# Shaping a nanobody against a RelE/ParE family toxin

The target is a bacterial RelE/ParE family toxin from a type II toxin-antitoxin system.

Target sequence: MPSSFRMSAKAVEDLKLIGLFMLQRWGRDQRNTYLHKLDESFHLLSEQPFSGAVCDDIRRGYRVYHVGRHLIFYRLVASRVEIIRILHERMNVEGQMGDSKGR

Starting nanobody, numbered sequentially along the chain: DVQLVESGGGVVQPGGSLRLSCVASGYSVSRLVTGWYRQAPGKEREKVAHIIAPNLAFYADSAKGRFTISRDESKNTVYLQMNSLRPEDTAAYYCRAQTTTSGRDYWGQGTLVTVSS

Backbone model:
Amino acid sequence: MPSSFRMSAKAVEDLKLIGLFMLQRWGRDQRNTYLHKLDESFHLLSEQPFSGAVCDDIRRGYRVYHVGRHLIFYRLVASRVEIIRILHERMNVEGQMGDSKGR
Amino acid sequence: DVQLVESGGGVVQPGGSLRLSCVASGYSVSRLVTGWYRQAPGKEREKVAHIIAPNLAFYADSAKGRFTISRDESKNTVYLQMNSLRPEDTAAYYCRAQTTTSGRDYWGQGTLVTVSS
């Protein structure tokens, strides 16, 4: 099933910032290659949603998938993958995640 | 296939310190969610700490402020620094690793920590 995943507004914003950073640092071709790699990971997760590790400590039901230098935080809602955040592995994730759902 | 080997356990007096090591092979620790669990005699295994990323680690209430989990990617090793040890920290300590790309879960054989006078 070529499927669907949903991205949160914060994840869309995360993806835009990653693209800008990659463009500035390594140029257009490397940005496009990396964004494609992220997109492939979103589709993989929609088909194999248990590929990421459980990380309930951040929020119950969350999982984390590592691609390149980034962590994809996601969950399953009614059998559909929701991409919550895409954060650099060196980032202060606790600070970034604490605001993602109005908590 | 991931293999985990723990070391660093031993006998220590209350108030002392130990550093546990978990050496991973077959997979980079940068792609694992790695943690420490412990089981005291007659008790259920409980989570102590785990690390998801260099700046993202979580601790049980009993470990907060005393224990620090860290990882050294160059040695493919995760550490648990245990300070201010108490008799109730006496347990077998186990390393656990979950892959972040393939849904796999692995355990080490454990290392004994005894805190007594």

All structures and binding outcomes described here are computed rather than measured.

## CDR1 and CDR3 around target Ala53

Trial 1, V33Y+Q98W, replaces the binder's Val33 and Gln98, which both rest against target Ala53. Computed against the parent sequence, the pair is strongly negative for binding. No reliable pose emerges. Two aromatic rings may be too bulky here, though neither can be blamed alone.

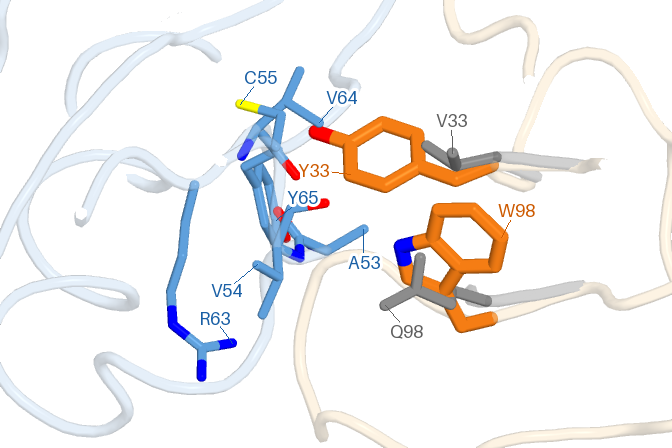
V33Y+Q98W overlaid on the parent pose near target Ala53 and Tyr65, with old side chains gray, new ones orange and target residues blue. Here and below, any dashes link polar atoms that lie close in one sampled model; the text follows the consensus of the predictions, so the two can differ.

Trial 2 is T99V in CDR3, where Thr99 only grazes target Ser51, Gly52 and Ala53. The predicted consequence is much weaker binding. The variant cannot be placed with confidence. Valine has nearly the shape of threonine, so the hydroxyl may matter, perhaps for the loop's conformation.

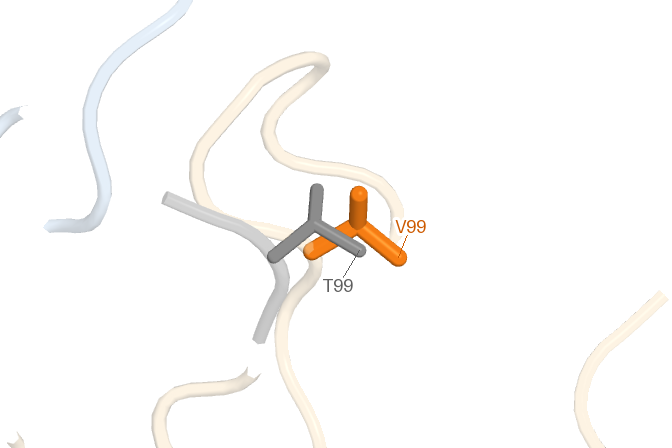
T99V, with no target residue near enough to draw.

## CDR2 at target Val93 and Glu94, and CDR3 along Ser51

Trial 3, L56S, changes a CDR2 leucine lying against target Phe73, Val93 and Glu94. The binder bearing it is predicted to stick far better than the parent sequence, and the mutation is kept. Ser56 still touches Val93 and now hydrogen-bonds to its backbone. Binder Asn55 and Gln98 also gain hydrogen bonds, to target Asn92 and Val54 respectively. A small polar residue probably lets the loop settle against exposed backbone.

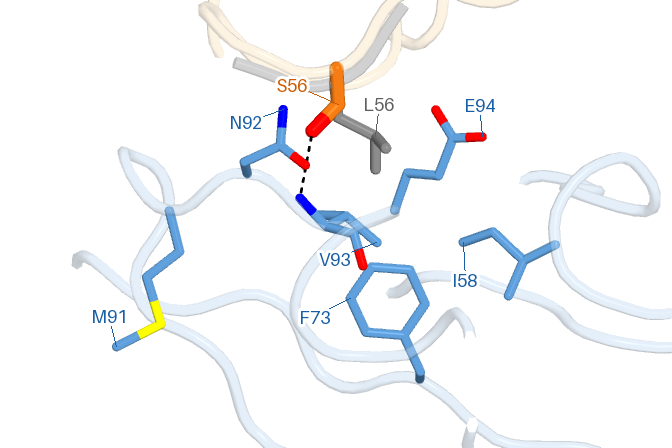
L56S beside target Phe73, Val93 and Glu94.

Trial 4 is F58L+T101N. Binder Phe58 contacts target Asp57, Ile58 and Glu94, while binder Thr101 pairs backbones with target Ser51 and leans on Tyr65. With both mutations, the binder likely ranks above the parent sequence, and both carry forward. The new residues keep the same partners, so the contacts explain neither the gain nor which mutation supplies it.

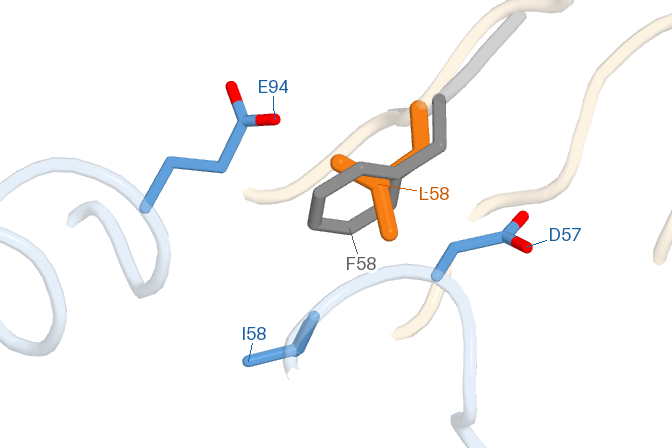
F58L beside target Asp57, Ile58 and Glu94.

Trial 5, T99L, returns to the threonine skimming target Ser51 through Ala53. In this binder, the mutation is predicted to reduce binding sharply. Leu99 hardly reaches the target either, but binder Arg31 loses its hold on target His66 and Gly68. A disturbance in CDR3 seems to spread to CDR1.

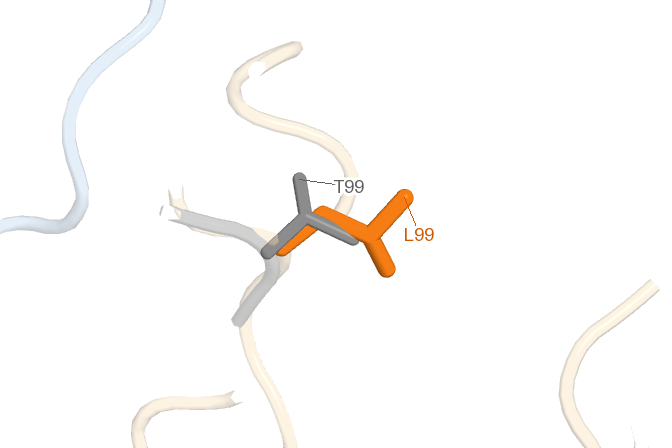
T99L, with no target residue within drawing range.

Trial 6 is N101M, at the asparagine that pairs with the target's Ser51 backbone and touches Tyr65. This variant is modelled to bind much more loosely. Met101 retains both contacts and adds target His66, while binder Qln98 picks up packing against target Val54. Nothing in these contacts accounts for the drop.

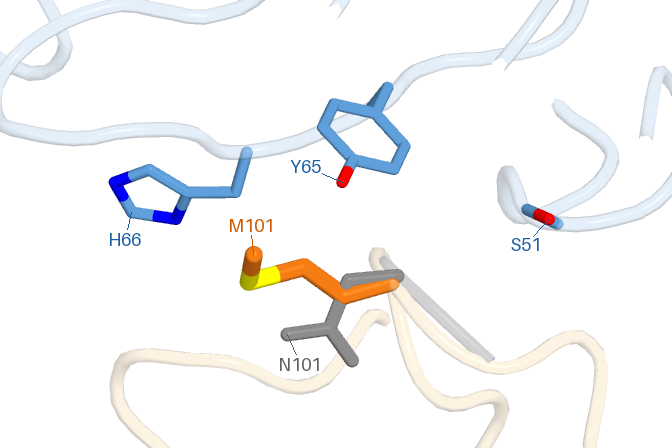
N101M among target Ser51, Tyr65 and His66.

## The target's Glu89 loop and Phe50–Asp57 stretch

Trial 7 is S30H+H50R+A53N. The backbone of binder Ser30 bonds to target His66, binder His50 bonds to and rests on target Asp57, and the binder's own Ala53 just brushes target Leu71 and Glu89. The computed comparison with the parent sequence is positive for binding, and all three are kept.

His30 adds packing against His66 and Glu89, plus a hydrogen bond to the latter. Arg50 forms a salt bridge with Asp57 and bonds to the target's Val54 backbone, which binder Gln98 releases. Asn53 bonds to the backbone of target Glu89 and Met91. Charge pairing and backbone recognition plausibly help, but this trial cannot separate them.

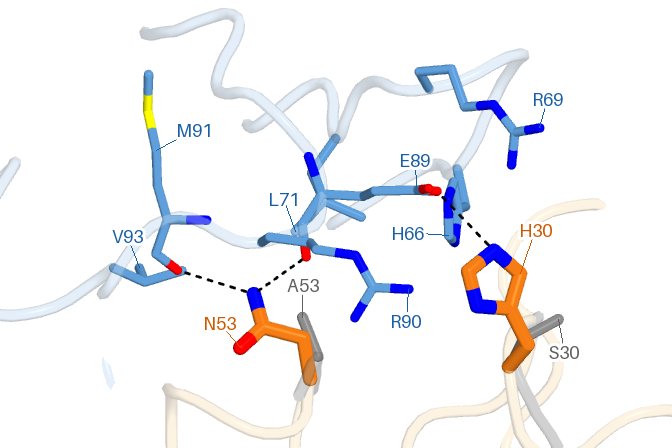
A53N and S30H near target His66, Glu89 and Met91.

Trial 8, Q98I, replaces the glutamine resting on target Ala53. The expected consequence is weakened binding. Ile98 preserves that contact, but binder Thr100 comes away from target Tyr65. A residue branched so near the backbone may shift CDR3.

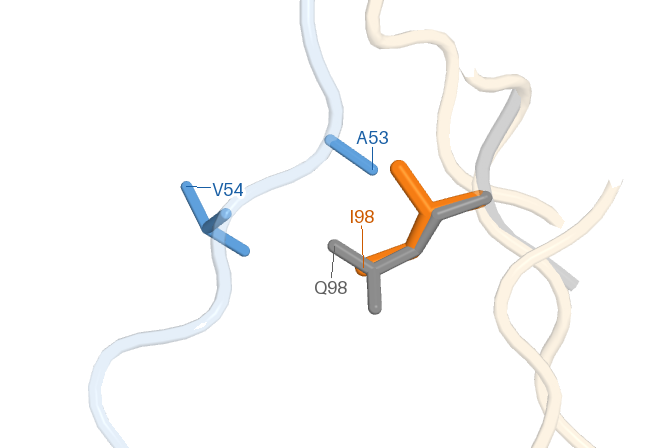
Q98I beside target Ala53 and Val54.

Trial 9 is N55W. Binder Asn55 bonds to the backbone of target Arg90 and, through its own backbone, to target Asn92. The binder bearing tryptophan is predicted to stick about as well as the parent sequence, which stays unchanged. Trp55 keeps the Asn92 bond and lies against both residues, while binder Asn53 loses its packing with target Glu89. The added surface may roughly repay the lost contacts.

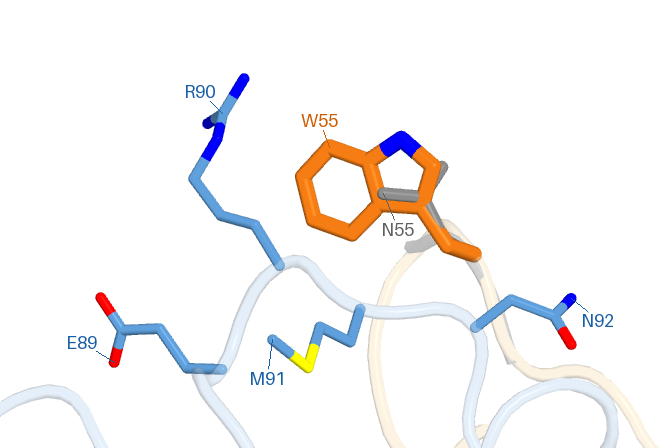
N55W beside target Arg90 and Asn92.

Trial 10, G103H, changes a CDR3 glycine whose backbone pairs with that of target Ser51. With it, the binder likely ranks below the parent sequence. His103 keeps the pairing and adds packing and a hydrogen bond to target Phe50. However, binder Gln98 leaves target Ala53, and binder Thr100 loses its backbone bond to target His66. Accommodating a side chain here appears to cost contacts along the loop.

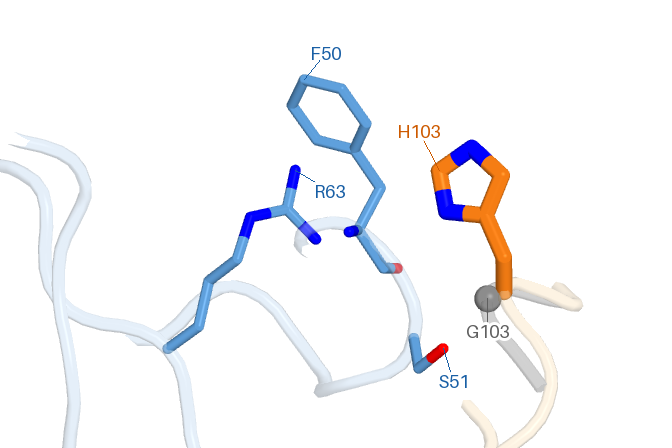
G103H near target Phe50 and Ser51.

## The target's His66 strand and its neighbours

Trial 11 is S56R+T100N+N101S. Binder Ser56 bonds to the backbone of target Met91 and Val93. Binder Thr100 and Asn101 pair backbones with target His66 and Ser51 respectively, and both touch Tyr65. In this binder, the combination is predicted to reduce binding greatly. No trustworthy pose results, so the cause stays open, though arginine could crowd the site that suited serine.

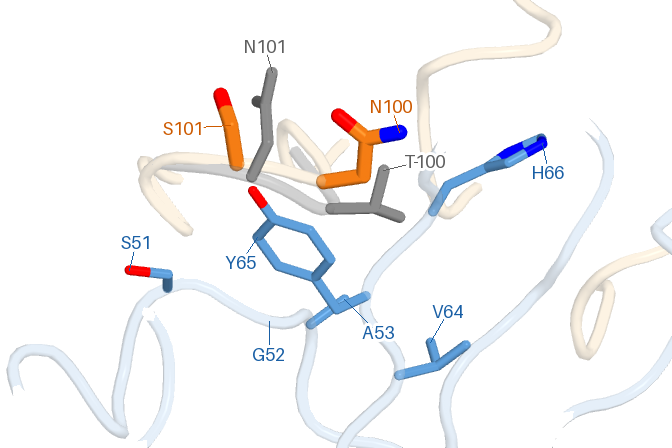
T100N and N101S overlaid on the parent pose near target Ser51, Tyr65 and His66.

Trial 12, R31I, replaces the CDR1 arginine that lies against target His66 and hydrogen-bonds to it and to the Gly68 backbone. This variant is expected to bind far more loosely. Ile31 finds no lasting contact, and binder His30 loses target His66 and Glu89. Gains elsewhere, including a salt bridge from binder Arg50 to target Glu94, do not compensate. Arginine's reach and hydrogen-bond donors probably anchor CDR1.

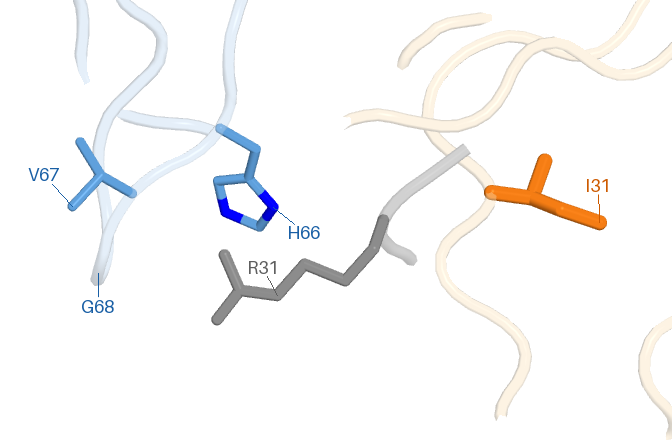
R31I beside target His66, Val67 and Gly68.

Trial 13 is I52T, at a CDR2 isoleucine that meets target Ile58. Computed against the parent sequence, it is negative for binding. Thr52 only skims target Ile58 and Leu71, although binder Arg50 gains contact with target Cys55. The smaller, polar side chain likely gives up useful hydrophobic packing.

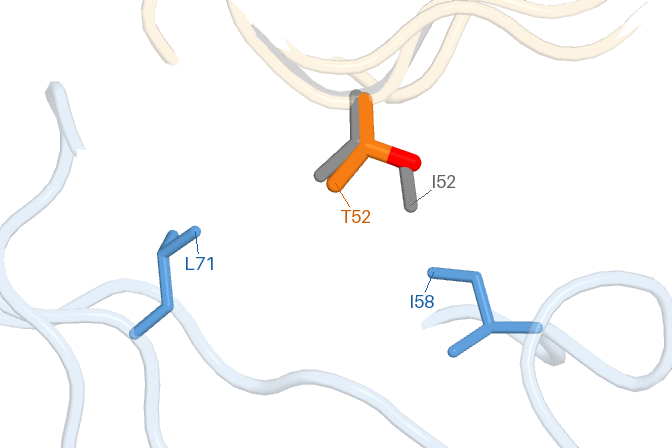
I52T near target Ile58 and Leu71.

Trial 14, N53L, changes the asparagine bonded to the backbone of target Glu89 and Met91. The modelled consequence is greatly weakened binding. Leu53 rests on target His66 and Leu71 instead, and binder His30 and Arg31 lose their hydrogen bonds to His66. Leucine is similar in size but cannot replace the amide's bonds, and it seems to unsettle CDR1 too.

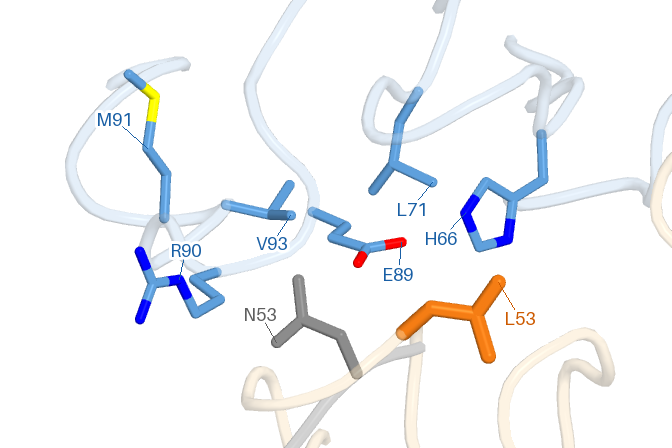
N53L among target His66, Leu71, Glu89 and Met91.

## The target loops around Ser51 and Met91

Trial 15, T99D, puts a charge where threonine lightly brushes target Ser51 through Ala53. The binder bearing it is predicted to stick worse than the parent sequence. Asp99 stays peripheral while its neighbours rearrange: binder Asn101 trades its Ser51 bond for one to target His66, and binder Val33 and Thr100 lose packing. As with valine and leucine, this suggests that Thr99 supports the loop's shape.

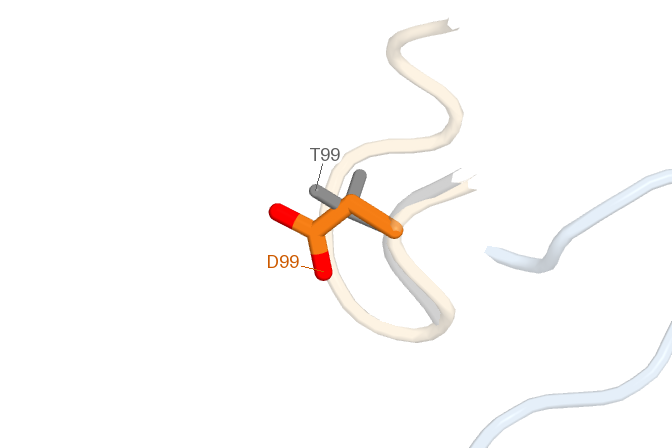
T99D, with no target residue close enough to show.

Trial 16 is S56H+L58I+G103Y. Binder Ser56 bonds to target Met91 and Val93, Leu58 touches target Asp57, Ile58 and Glu94, and Gly103 pairs with target Ser51. With these mutations, the binder likely ranks far below the parent sequence. His56 touches Val93 and Glu94 without serine's hydrogen bonds, the binder's new Ile58 retains only Asp57, and Tyr103 adds target Phe50. The CDR2 losses are a plausible cause, but no mutation is isolated.

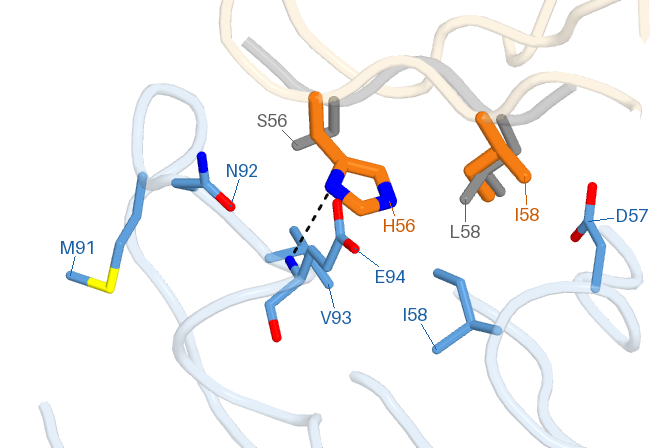
S56H and L58I near target Asp57, Ile58, Val93 and Glu94.

Trial 17, N53E+N55H+S56T, changes three CDR2 residues that hydrogen-bond along target Glu89 to Val93. In this binder, the set is computed to reduce binding severely. Glu53 bonds to target His66 but sits near the likewise negative Glu89. His55 merely rests on Arg90, and Thr56 keeps the Val93 bond without the one to Met91. Repulsion and lost backbone bonds probably act together.

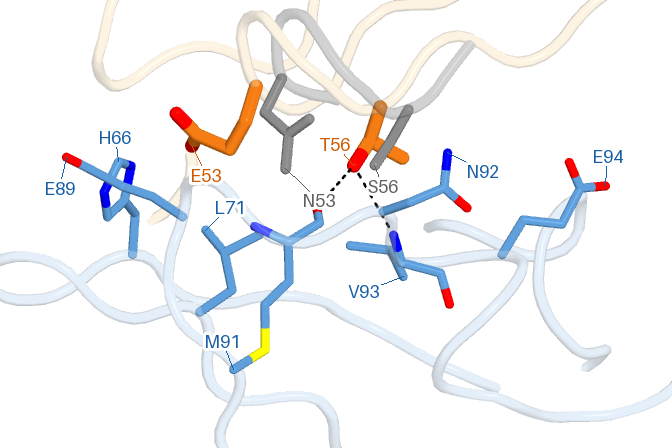
N53E and S56T near target His66, Glu89, Met91 and Val93.

## Target Asp57, His66 and Glu89

Trial 18 is R50Y+T99S+T100V. Binder Arg50 holds target Asp57 and the Val54 backbone, Thr99 grazes the target's Ser51 loop, and Thr100 lies along target Tyr65 and His66. This variant is predicted to bind much more loosely. Tyr50 bonds to the Asp57 backbone but offers no salt bridge, Ser99 remains marginal, and Val100 loses Tyr65. Binder Arg31 also drops its hydrogen bonds to the target. Any of these changes could contribute.

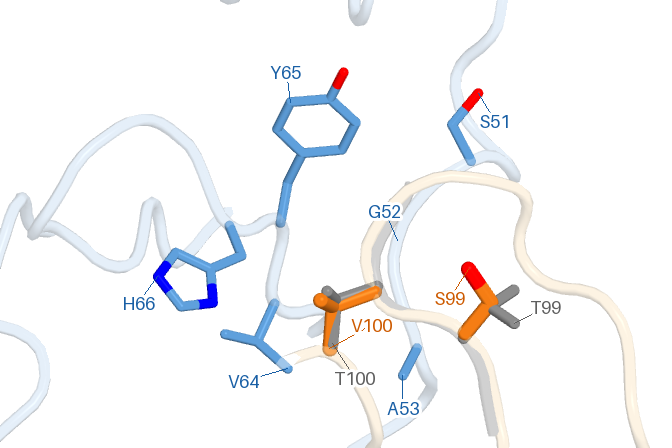
T100V and T99S near target Ser51, Tyr65 and His66.

Trial 19, H30S, restores the starting serine where histidine contacts target His66 and Glu89. Computed against the parent sequence, it is about flat for binding, and His30 stays. Ser30 keeps only the backbone bond to His66. Histidine's extra contacts therefore seem dispensable, which points to H50R, A53N or both as the source of the gain in trial 7.

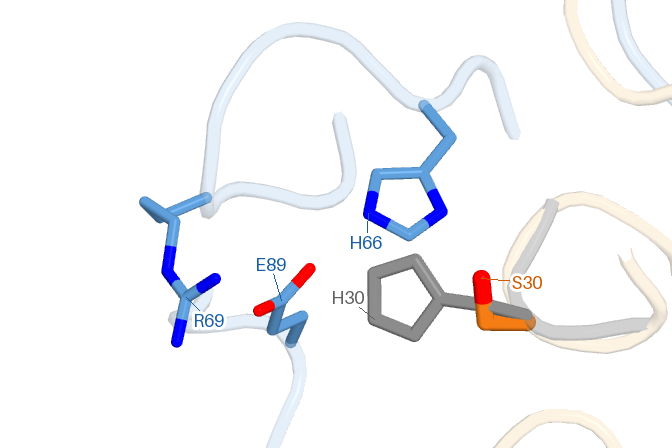
H30S near target His66, Arg69 and Glu89.

## The whole interface

The best design carries S30H+H50R+A53N+L56S+F58L+T101N. It has a confidently modelled interface and is predicted to bind far better than the starting nanobody.

Final sequence: DVQLVESGGGVVQPGGSLRLSCVASGYSVHRLVTGWYRQAPGKEREKVARIINPNSALYADSAKGRFTISRDESKNTVYLQMNSLRPEDTAAYYCRAQTTNSGRDYWGQGTLVTVSS

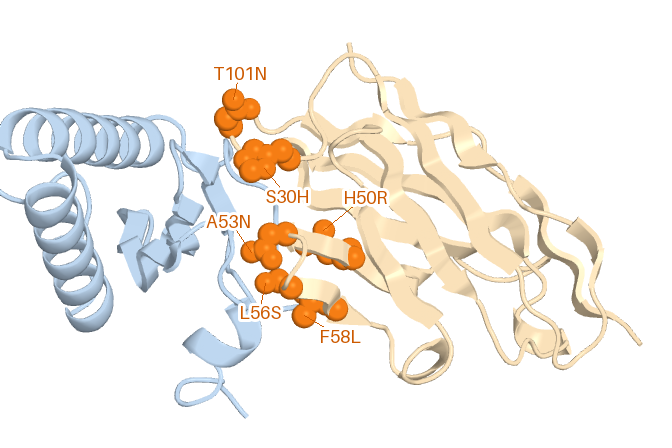
The final complex, with the target pale blue, the binder pale orange and side chains that differ from the start as orange spheres.

The predictions favor a binder that hydrogen-bonds to this target's exposed backbone. In CDR2, that means compact polar residues, Asn53 and Ser56, facing target Glu89 to Val93. Leucine fares much worse at either position, and an acid near Glu89 looks unwise. The favored arrangement also places binder Arg50 and framework Lys47 against target Asp57, with the binder's aliphatic Ile52 and Leu58 against target Ile58.

In CDR1, the predictions favor Arg31 reaching target His66 and Gly68. In CDR3, they favor backbone pairing from binder positions 100 to 103 onto target His66 and Ser51, with Gln98, Thr99, Asn101 and Gly103 left in place. There is some freedom at binder position 30, which accepts serine, and 55, which accepts tryptophan. Larger or more hydrophobic side chains in CDR3 are best avoided, since those tried lower predicted binding even when they add contacts.